# Variants of a helical minibinder against a Bacillota UPF0102 protein

Target, the UPF0102 protein SAMN05216340_11712: MKNMGLWGENKAVEFLKAKNYTILARNYHSRFGEIDIIARKQNTIIFVEVKTRKNTAFGFPAEFVDYQKQQKIMKTAQLYINDNFNAEFDYRFDIIEVFHYDDNKVKFNHLKGAFEL

Starting design, a minibinder of 93 residues: MKEKMKRLAKEVEKNIKKVRDAIEEQKRKGSNEELRNILELKLLYLELLHLVFVKASKALFDAGQATEEDYKIYKKAVREFNKVYKEAKEMLA

In silico complex, binder last:
Amino acid sequence: MKNMGLWGENKAVEFLKAKNYTILARNYHSRFGEIDIIARKQNTIIFVEVKTRKNTAFGFPAEFVDYQKQQKIMKTAQLYINDNFNAEFDYRFDIIEVFHYDDNKVKFNHLKGAFEL
Amino acid sequence: MKEKMKRLAKEVEKNIKKVRDAIEEQKRKGSNEELRNILELKLLYLELLHLVFVKASKALFDAGQATEEDYKIYKKAVREFNKVYKEAKEMLA
């Protein structure tokens, strides 16, 4: 049985590539946590959290705050920026929601700048 | 490079205010797990912005393209960050 998290990440990568993003890393690891996808479009580096969802007939905004996850992502992003800094780059945090419906249809919601507090 | 430094300075200032607002909210309502988590997350985002701002500013300085005004903007932003960072850490201690 496939891991739904991995399946969702694969779908998010396909989605990003179709939108002309370049995938720089997947499962970028640090002692604090992990970032699902690091991507680039033009001069913007995007740290992407992927959320796989089922049965969202009454969708809620992706403003739900998973404190632990966001904290780990931001700490890991700081390490990435330290190790890969380029003065020309901007940085952004995104959420991609991957909706898996019972009929195996897949839909996406790309929330750009979702960690702007 | 100069415009990016100025844009980042404004973003840092904006997020310093957000951290101060979170500190005041916790003071007003008393500490609880949700308010502490919000403050910690806002502080982490501010730390990230500060990191990028400092590095971008140093790149501008190293390129020899900084004016006296640019140095003043930099020093003010760093000073304001340090003040709010210390206050936030004391609140979270």

The site ran along a target helix from Tyr67 to Asn82 and took in the following loop (Phe85 to Phe89), strand residues Asp90, Tyr91 and Phe93, and the end of the chain at Glu116 and Leu117. The binder's second helix covered most of this surface, while its first helix reached target Asp90 through Lys4 and Arg7.

All structures and binding outcomes were computational predictions, and none was measured. Each trial made one or two replacements in the incumbent, the best binder design up to that point, and was compared with it.

## The central patch and its borders

Trial 1 combined Leu48Ile and Ala59Val, and predicted recognition of the target was far poorer. Both positions lay in the binder's second helix, where Leu48 had nestled against target Gln78, Ile81 and Phe93, and Ala59 had only grazed target Ala87. The variant could not be placed reliably on the target, and this trial alone did not separate the two replacements.

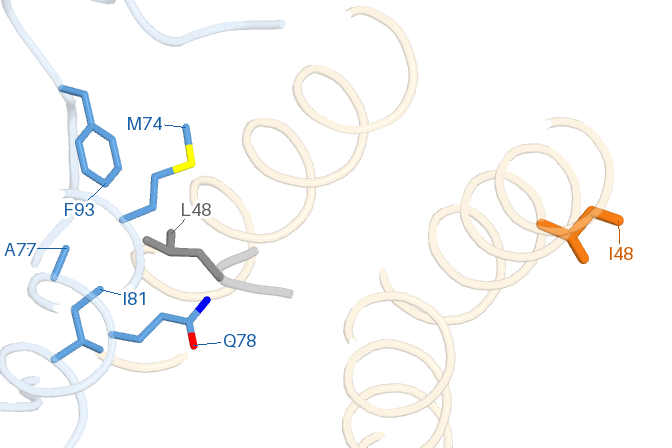
Leu48Ile overlaid on the earlier design's pose near target Met74, Gln78, Ile81 and Phe93, with the old side chain gray, the new one orange and target residues blue. These views use one predicted model apiece and draw its polar contacts as dashes; only those that persist from model to model count as bonds in the text.

With Lys42Leu and Glu47Thr in trial 2, modelled binding deteriorated sharply. Binder Lys42 had lain against target Leu117 and hydrogen-bonded to its backbone, whereas Glu47 had made only marginal contact with target Gln78. No dependable complex emerged. A leucine side chain cannot donate a hydrogen bond, which offered a plausible cause, although threonine's low helix propensity may also have contributed.

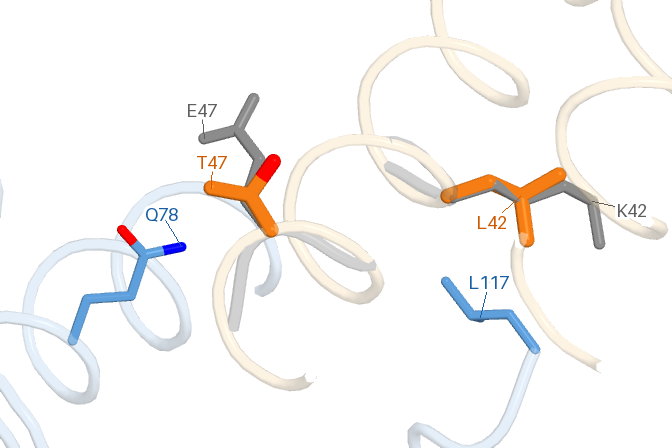
Lys42Leu and Glu47Thr overlaid on the earlier design's pose, with target Gln78 and Leu117.

The Leu48Ile variant of trial 3 showed far poorer predicted binding. Its placement was uncertain, so no new contacts could be assigned, but this replacement was sufficient to damage the starting design. Isoleucine branches closer to the backbone than leucine and, in this background, may have fitted less well among target Gln78, Ile81 and Phe93.

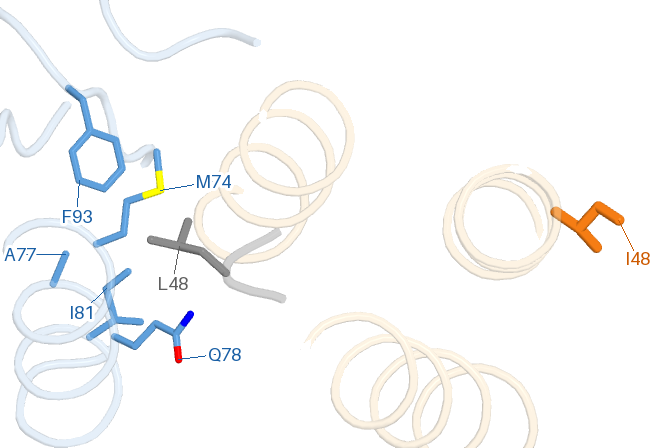
Leu48Ile superimposed on the earlier design's pose among target Met74, Ala77, Gln78, Ile81 and Phe93.

In trial 4, with Ala59Val alone, the computed interaction with the target was strengthened. Valine settled against target Ala87, which alanine had scarcely reached, suggesting that its extra methyl groups filled a gap beside the loop. Elsewhere, binder Ile38 gained contact with target Tyr67, and binder Glu40 with target Gln71. This variant became the incumbent.

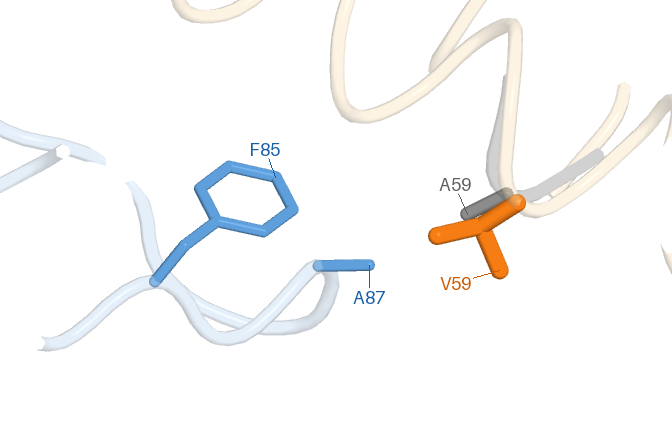
Ala59Val beside target Phe85 and Ala87.

The expected effect on affinity of Arg7Glu with Val52Ser, in trial 5, was strongly detrimental. Binder Arg7 had formed a salt bridge with target Asp90, and Val52 had covered target Ile81 and Tyr91. The variant had no trustworthy bound arrangement. Either a negative charge facing Asp90 or a small polar side chain on a hydrophobic patch could have been responsible, as could both together.

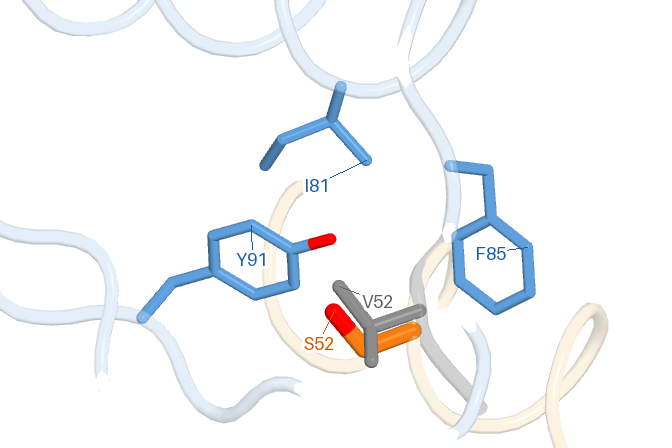
Val52Ser overlaid on the earlier design's pose, with target Ile81, Phe85 and Tyr91.

In the Glu47Tyr variant of trial 6, predicted recognition was intact. The tyrosine lay against target Gln78, which the glutamate had only brushed. The added contact brought no evident advantage, perhaps because it fell at the rim of the interface, and the incumbent kept Glu47.

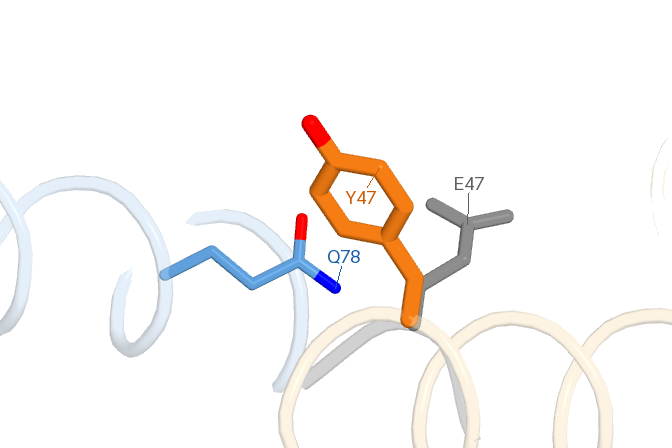
Glu47Tyr next to target Gln78.

Trial 7 introduced Asn37Leu and Tyr45Lys, and modelled binding fell far below that of the incumbent. Binder Asn37 had rested on target Tyr67, and Tyr45 on target Glu116; the new contacts could not be established with confidence. Lysine might in principle have paired with Glu116, but losing an aromatic ring near target Met74 and Phe93 may have mattered more. A cost from Asn37Leu could not be excluded.

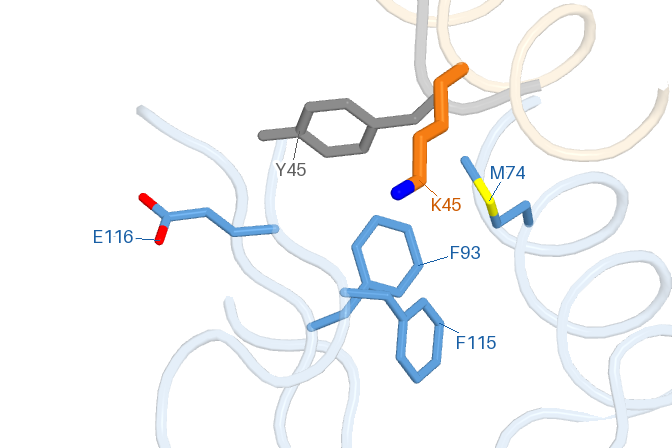
Tyr45Lys with target Met74, Phe93, Phe115 and Glu116.

The Gln26Ile variant of trial 8 showed essentially unchanged predicted binding. Neither side chain at this first-helix position made persistent contact with the target, which was consistent with the result. Binder Tyr45 picked up a contact with target Phe93, but the replacement was not retained.

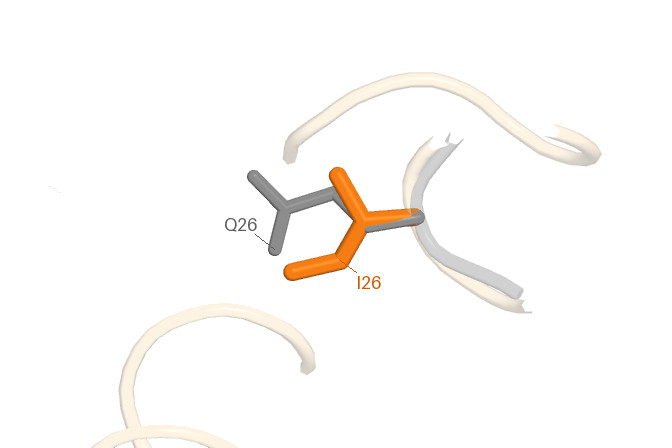
Gln26Ile, with no target residue near enough to be drawn.

## Along the target helix, from the Ala87 loop to Tyr67

In trial 9, Leu48Ile and Ala56Val together strengthened the computed interaction. Binder Ile48 kept contact with target Gln78 and Phe93 but exchanged Ile81 for Met74. Val56 met target Ala87, whereas alanine had only skimmed target Phe85, and binder Leu51 lost contact with target Gln78. Both replacements joined Val59 in the new incumbent.

This variant differed from that of trial 1 only by Ala56Val, so Val56 accounted for the rescue of an Ile48 design, possibly by securing the helix against the loop. Whether isoleucine was itself preferable remained unknown, because Val56 was never paired with Leu48.

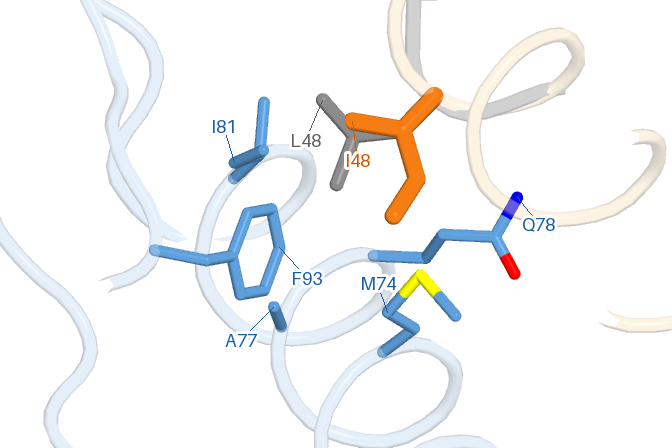
Leu48Ile among target Met74, Ala77, Gln78, Ile81 and Phe93.

In trial 10, Leu41Met with Val56Ala had a strongly detrimental effect on predicted affinity. Binder Leu41 had contacted target Tyr67, Gln70, Gln71 and Met74; methionine gave up Tyr67 and reached Phe115 and Leu117. Binder Leu51 regained target Gln78, but the hold on the loop loosened. Binder residues 56 and 1 both lost target Ala87, and Lys4 lost its hydrogen bonds to the backbone of target Ala87 and Phe89. The result matched the earlier pairings of Ile48 with Ala56, although the methionine's share was not isolated.

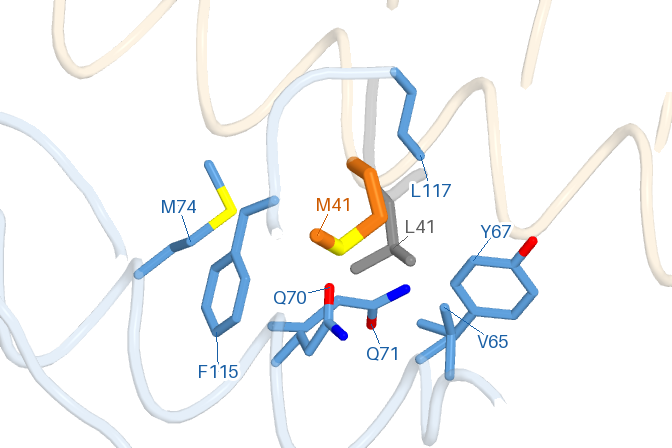
Leu41Met with target Tyr67, Gln70, Gln71, Met74, Phe115 and Leu117.

With Leu41Tyr in trial 11, modelled recognition remained about the same. Tyrosine kept leucine's partners, extended to target Phe115 and Leu117, and hydrogen-bonded to target Gln70 and the Phe115 backbone. Meanwhile, hydrogen bonds from binder Glu40 to target Gln71 and from binder Lys42 to target Leu117 disappeared. Gains and losses may have cancelled, and Leu41 stayed.

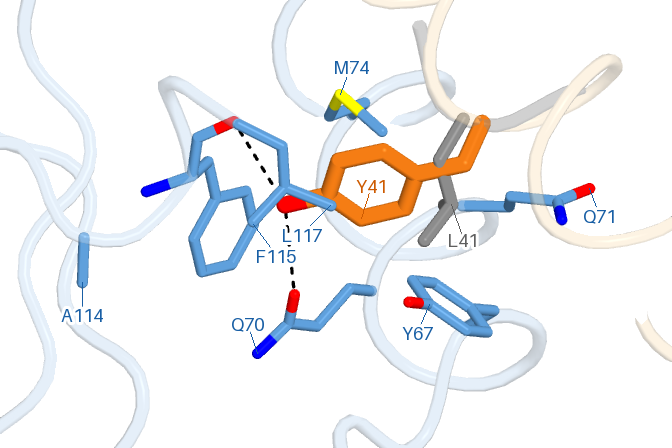
Leu41Tyr among target Tyr67, Gln70, Gln71, Met74, Phe115 and Leu117.

## The charged flanks

Trial 12 paired Arg7His with Leu41Tyr, and predicted binding held steady against the incumbent. The tyrosine repeated its gains and losses, and a backbone hydrogen bond appeared between binder Asn37 and target Gln71. His7 made no lasting contact in place of the salt bridge to target Asp90. Comparison with trial 11 suggested that this bridge was dispensable, at least alongside Tyr41. Neither replacement was kept.

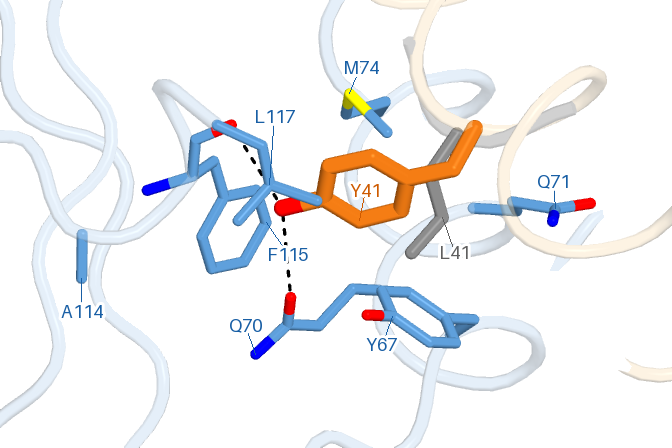
Leu41Tyr in trial 12, with target Tyr67, Gln70, Gln71, Met74, Phe115 and Leu117.

The variant carrying Arg7Lys and Lys18Glu, in trial 13, showed poorer predicted binding. Lys7 did not maintain the bridge to target Asp90. Further along the first helix, Glu18 lay against target Leu117, where lysine had only lightly touched Glu116 and Leu117. Binder Leu41 lost target Met74, Val59 lost target Ala87, and Lys42 lost its hydrogen bond to the target backbone. Since the bridge had seemed dispensable, repulsion between Glu18 and the target's acidic chain end was a reasonable, though unproven, explanation.

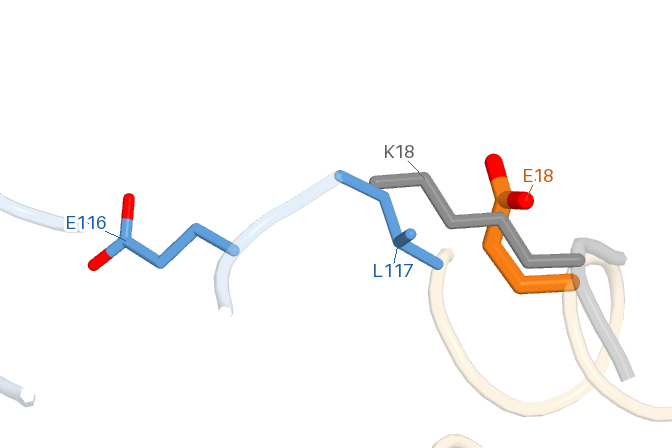
Lys18Glu beside target Glu116 and Leu117.

In the Lys55Thr variant of trial 14, the computed interaction was greatly weakened. Binder Lys55 had stretched from the second helix across target Asn82 and Phe85, while threonine reached only Phe85. Lysine's length and better helix propensity may both have mattered, but the small change in contacts did not fully explain so large a loss.

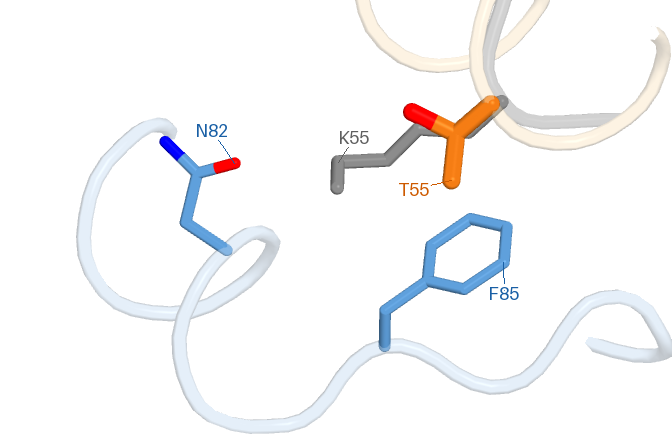
Lys55Thr with target Asn82 and Phe85.

## The surface around Tyr91 and Phe93

Tyr45Phe, in trial 15, had no appreciable effect on expected affinity. Phenylalanine preserved the contacts with target Met74 and Glu116 and added Phe93. The ring therefore appeared sufficient without its hydroxyl group, though the incumbent retained tyrosine.

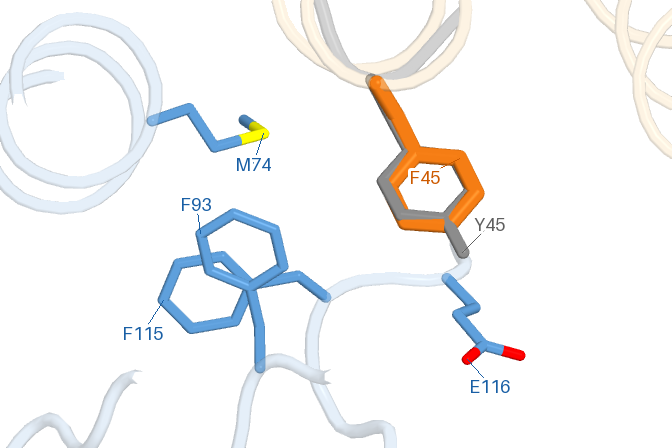
Tyr45Phe among target Met74, Phe93, Phe115 and Glu116.

In trial 16, with Glu40Gln and Val52Ile, predicted recognition was again intact. Binder Glu40 had hydrogen-bonded to target Gln71, which glutamine hardly touched, while Ile52 covered target Ile81 and Tyr91 as valine had. Both conservative replacements seemed tolerated, although opposing effects could not be ruled out, and neither was adopted.

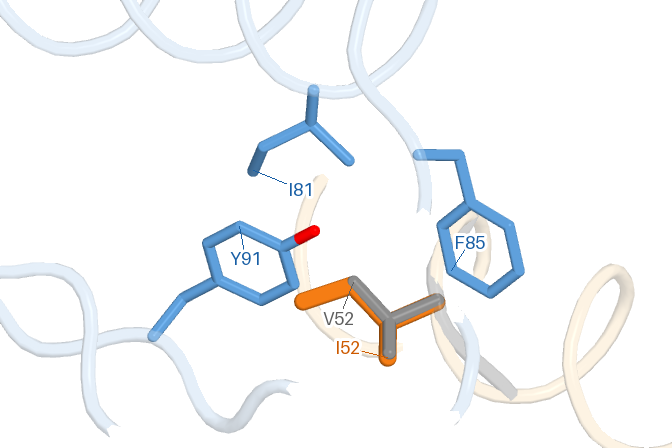
Val52Ile against target Ile81, Phe85 and Tyr91.

## The interface as a whole

The best design was that of trial 9, carrying Leu48Ile, Ala56Val and Ala59Val. Its predicted binding was far better than that of the starting design, and its interface was modelled with confidence.

Final sequence: MKEKMKRLAKEVEKNIKKVRDAIEEQKRKGSNEELRNILELKLLYLEILHLVFVKVSKVLFDAGQATEEDYKIYKKAVREFNKVYKEAKEMLA

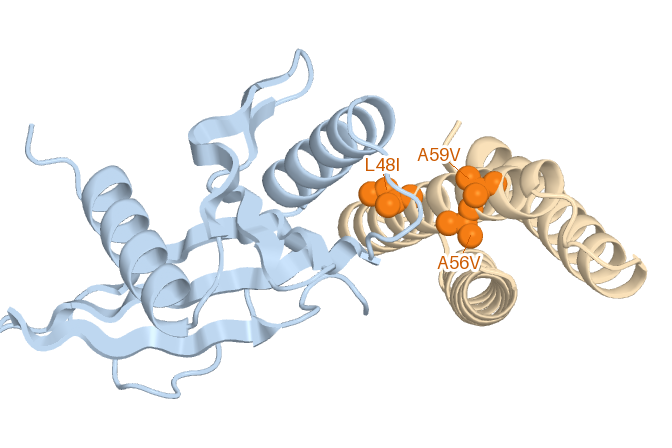
The whole final complex, with the target pale blue, the binder pale orange and the side chains that differ from the start as orange spheres.

The predictions favored a binder helix with a hydrophobic face at positions 41, 44, 45, 48, 51 and 52, laid over the target helix and the adjacent Tyr91 and Phe93. Leucine or tyrosine served at 41, an aromatic ring at 45, and valine or isoleucine at 52. The clearest preference was for valine over alanine at 56 and 59, against target Ala87. Around this face, the favored designs kept Lys55 across target Asn82 and Phe85, Lys4 by the loop backbone and Asp90, and Lys42 near target Leu117. Extra contacts from binder positions 41 and 47 offered no clear gain.

The predictions disfavored threonine at 55, and isoleucine at 48 unless Val56 accompanied it. Less certainly, because they were tested only in pairs, they also argued against glutamate at 7 or 18, leucine at 42, lysine at 45 and serine at 52.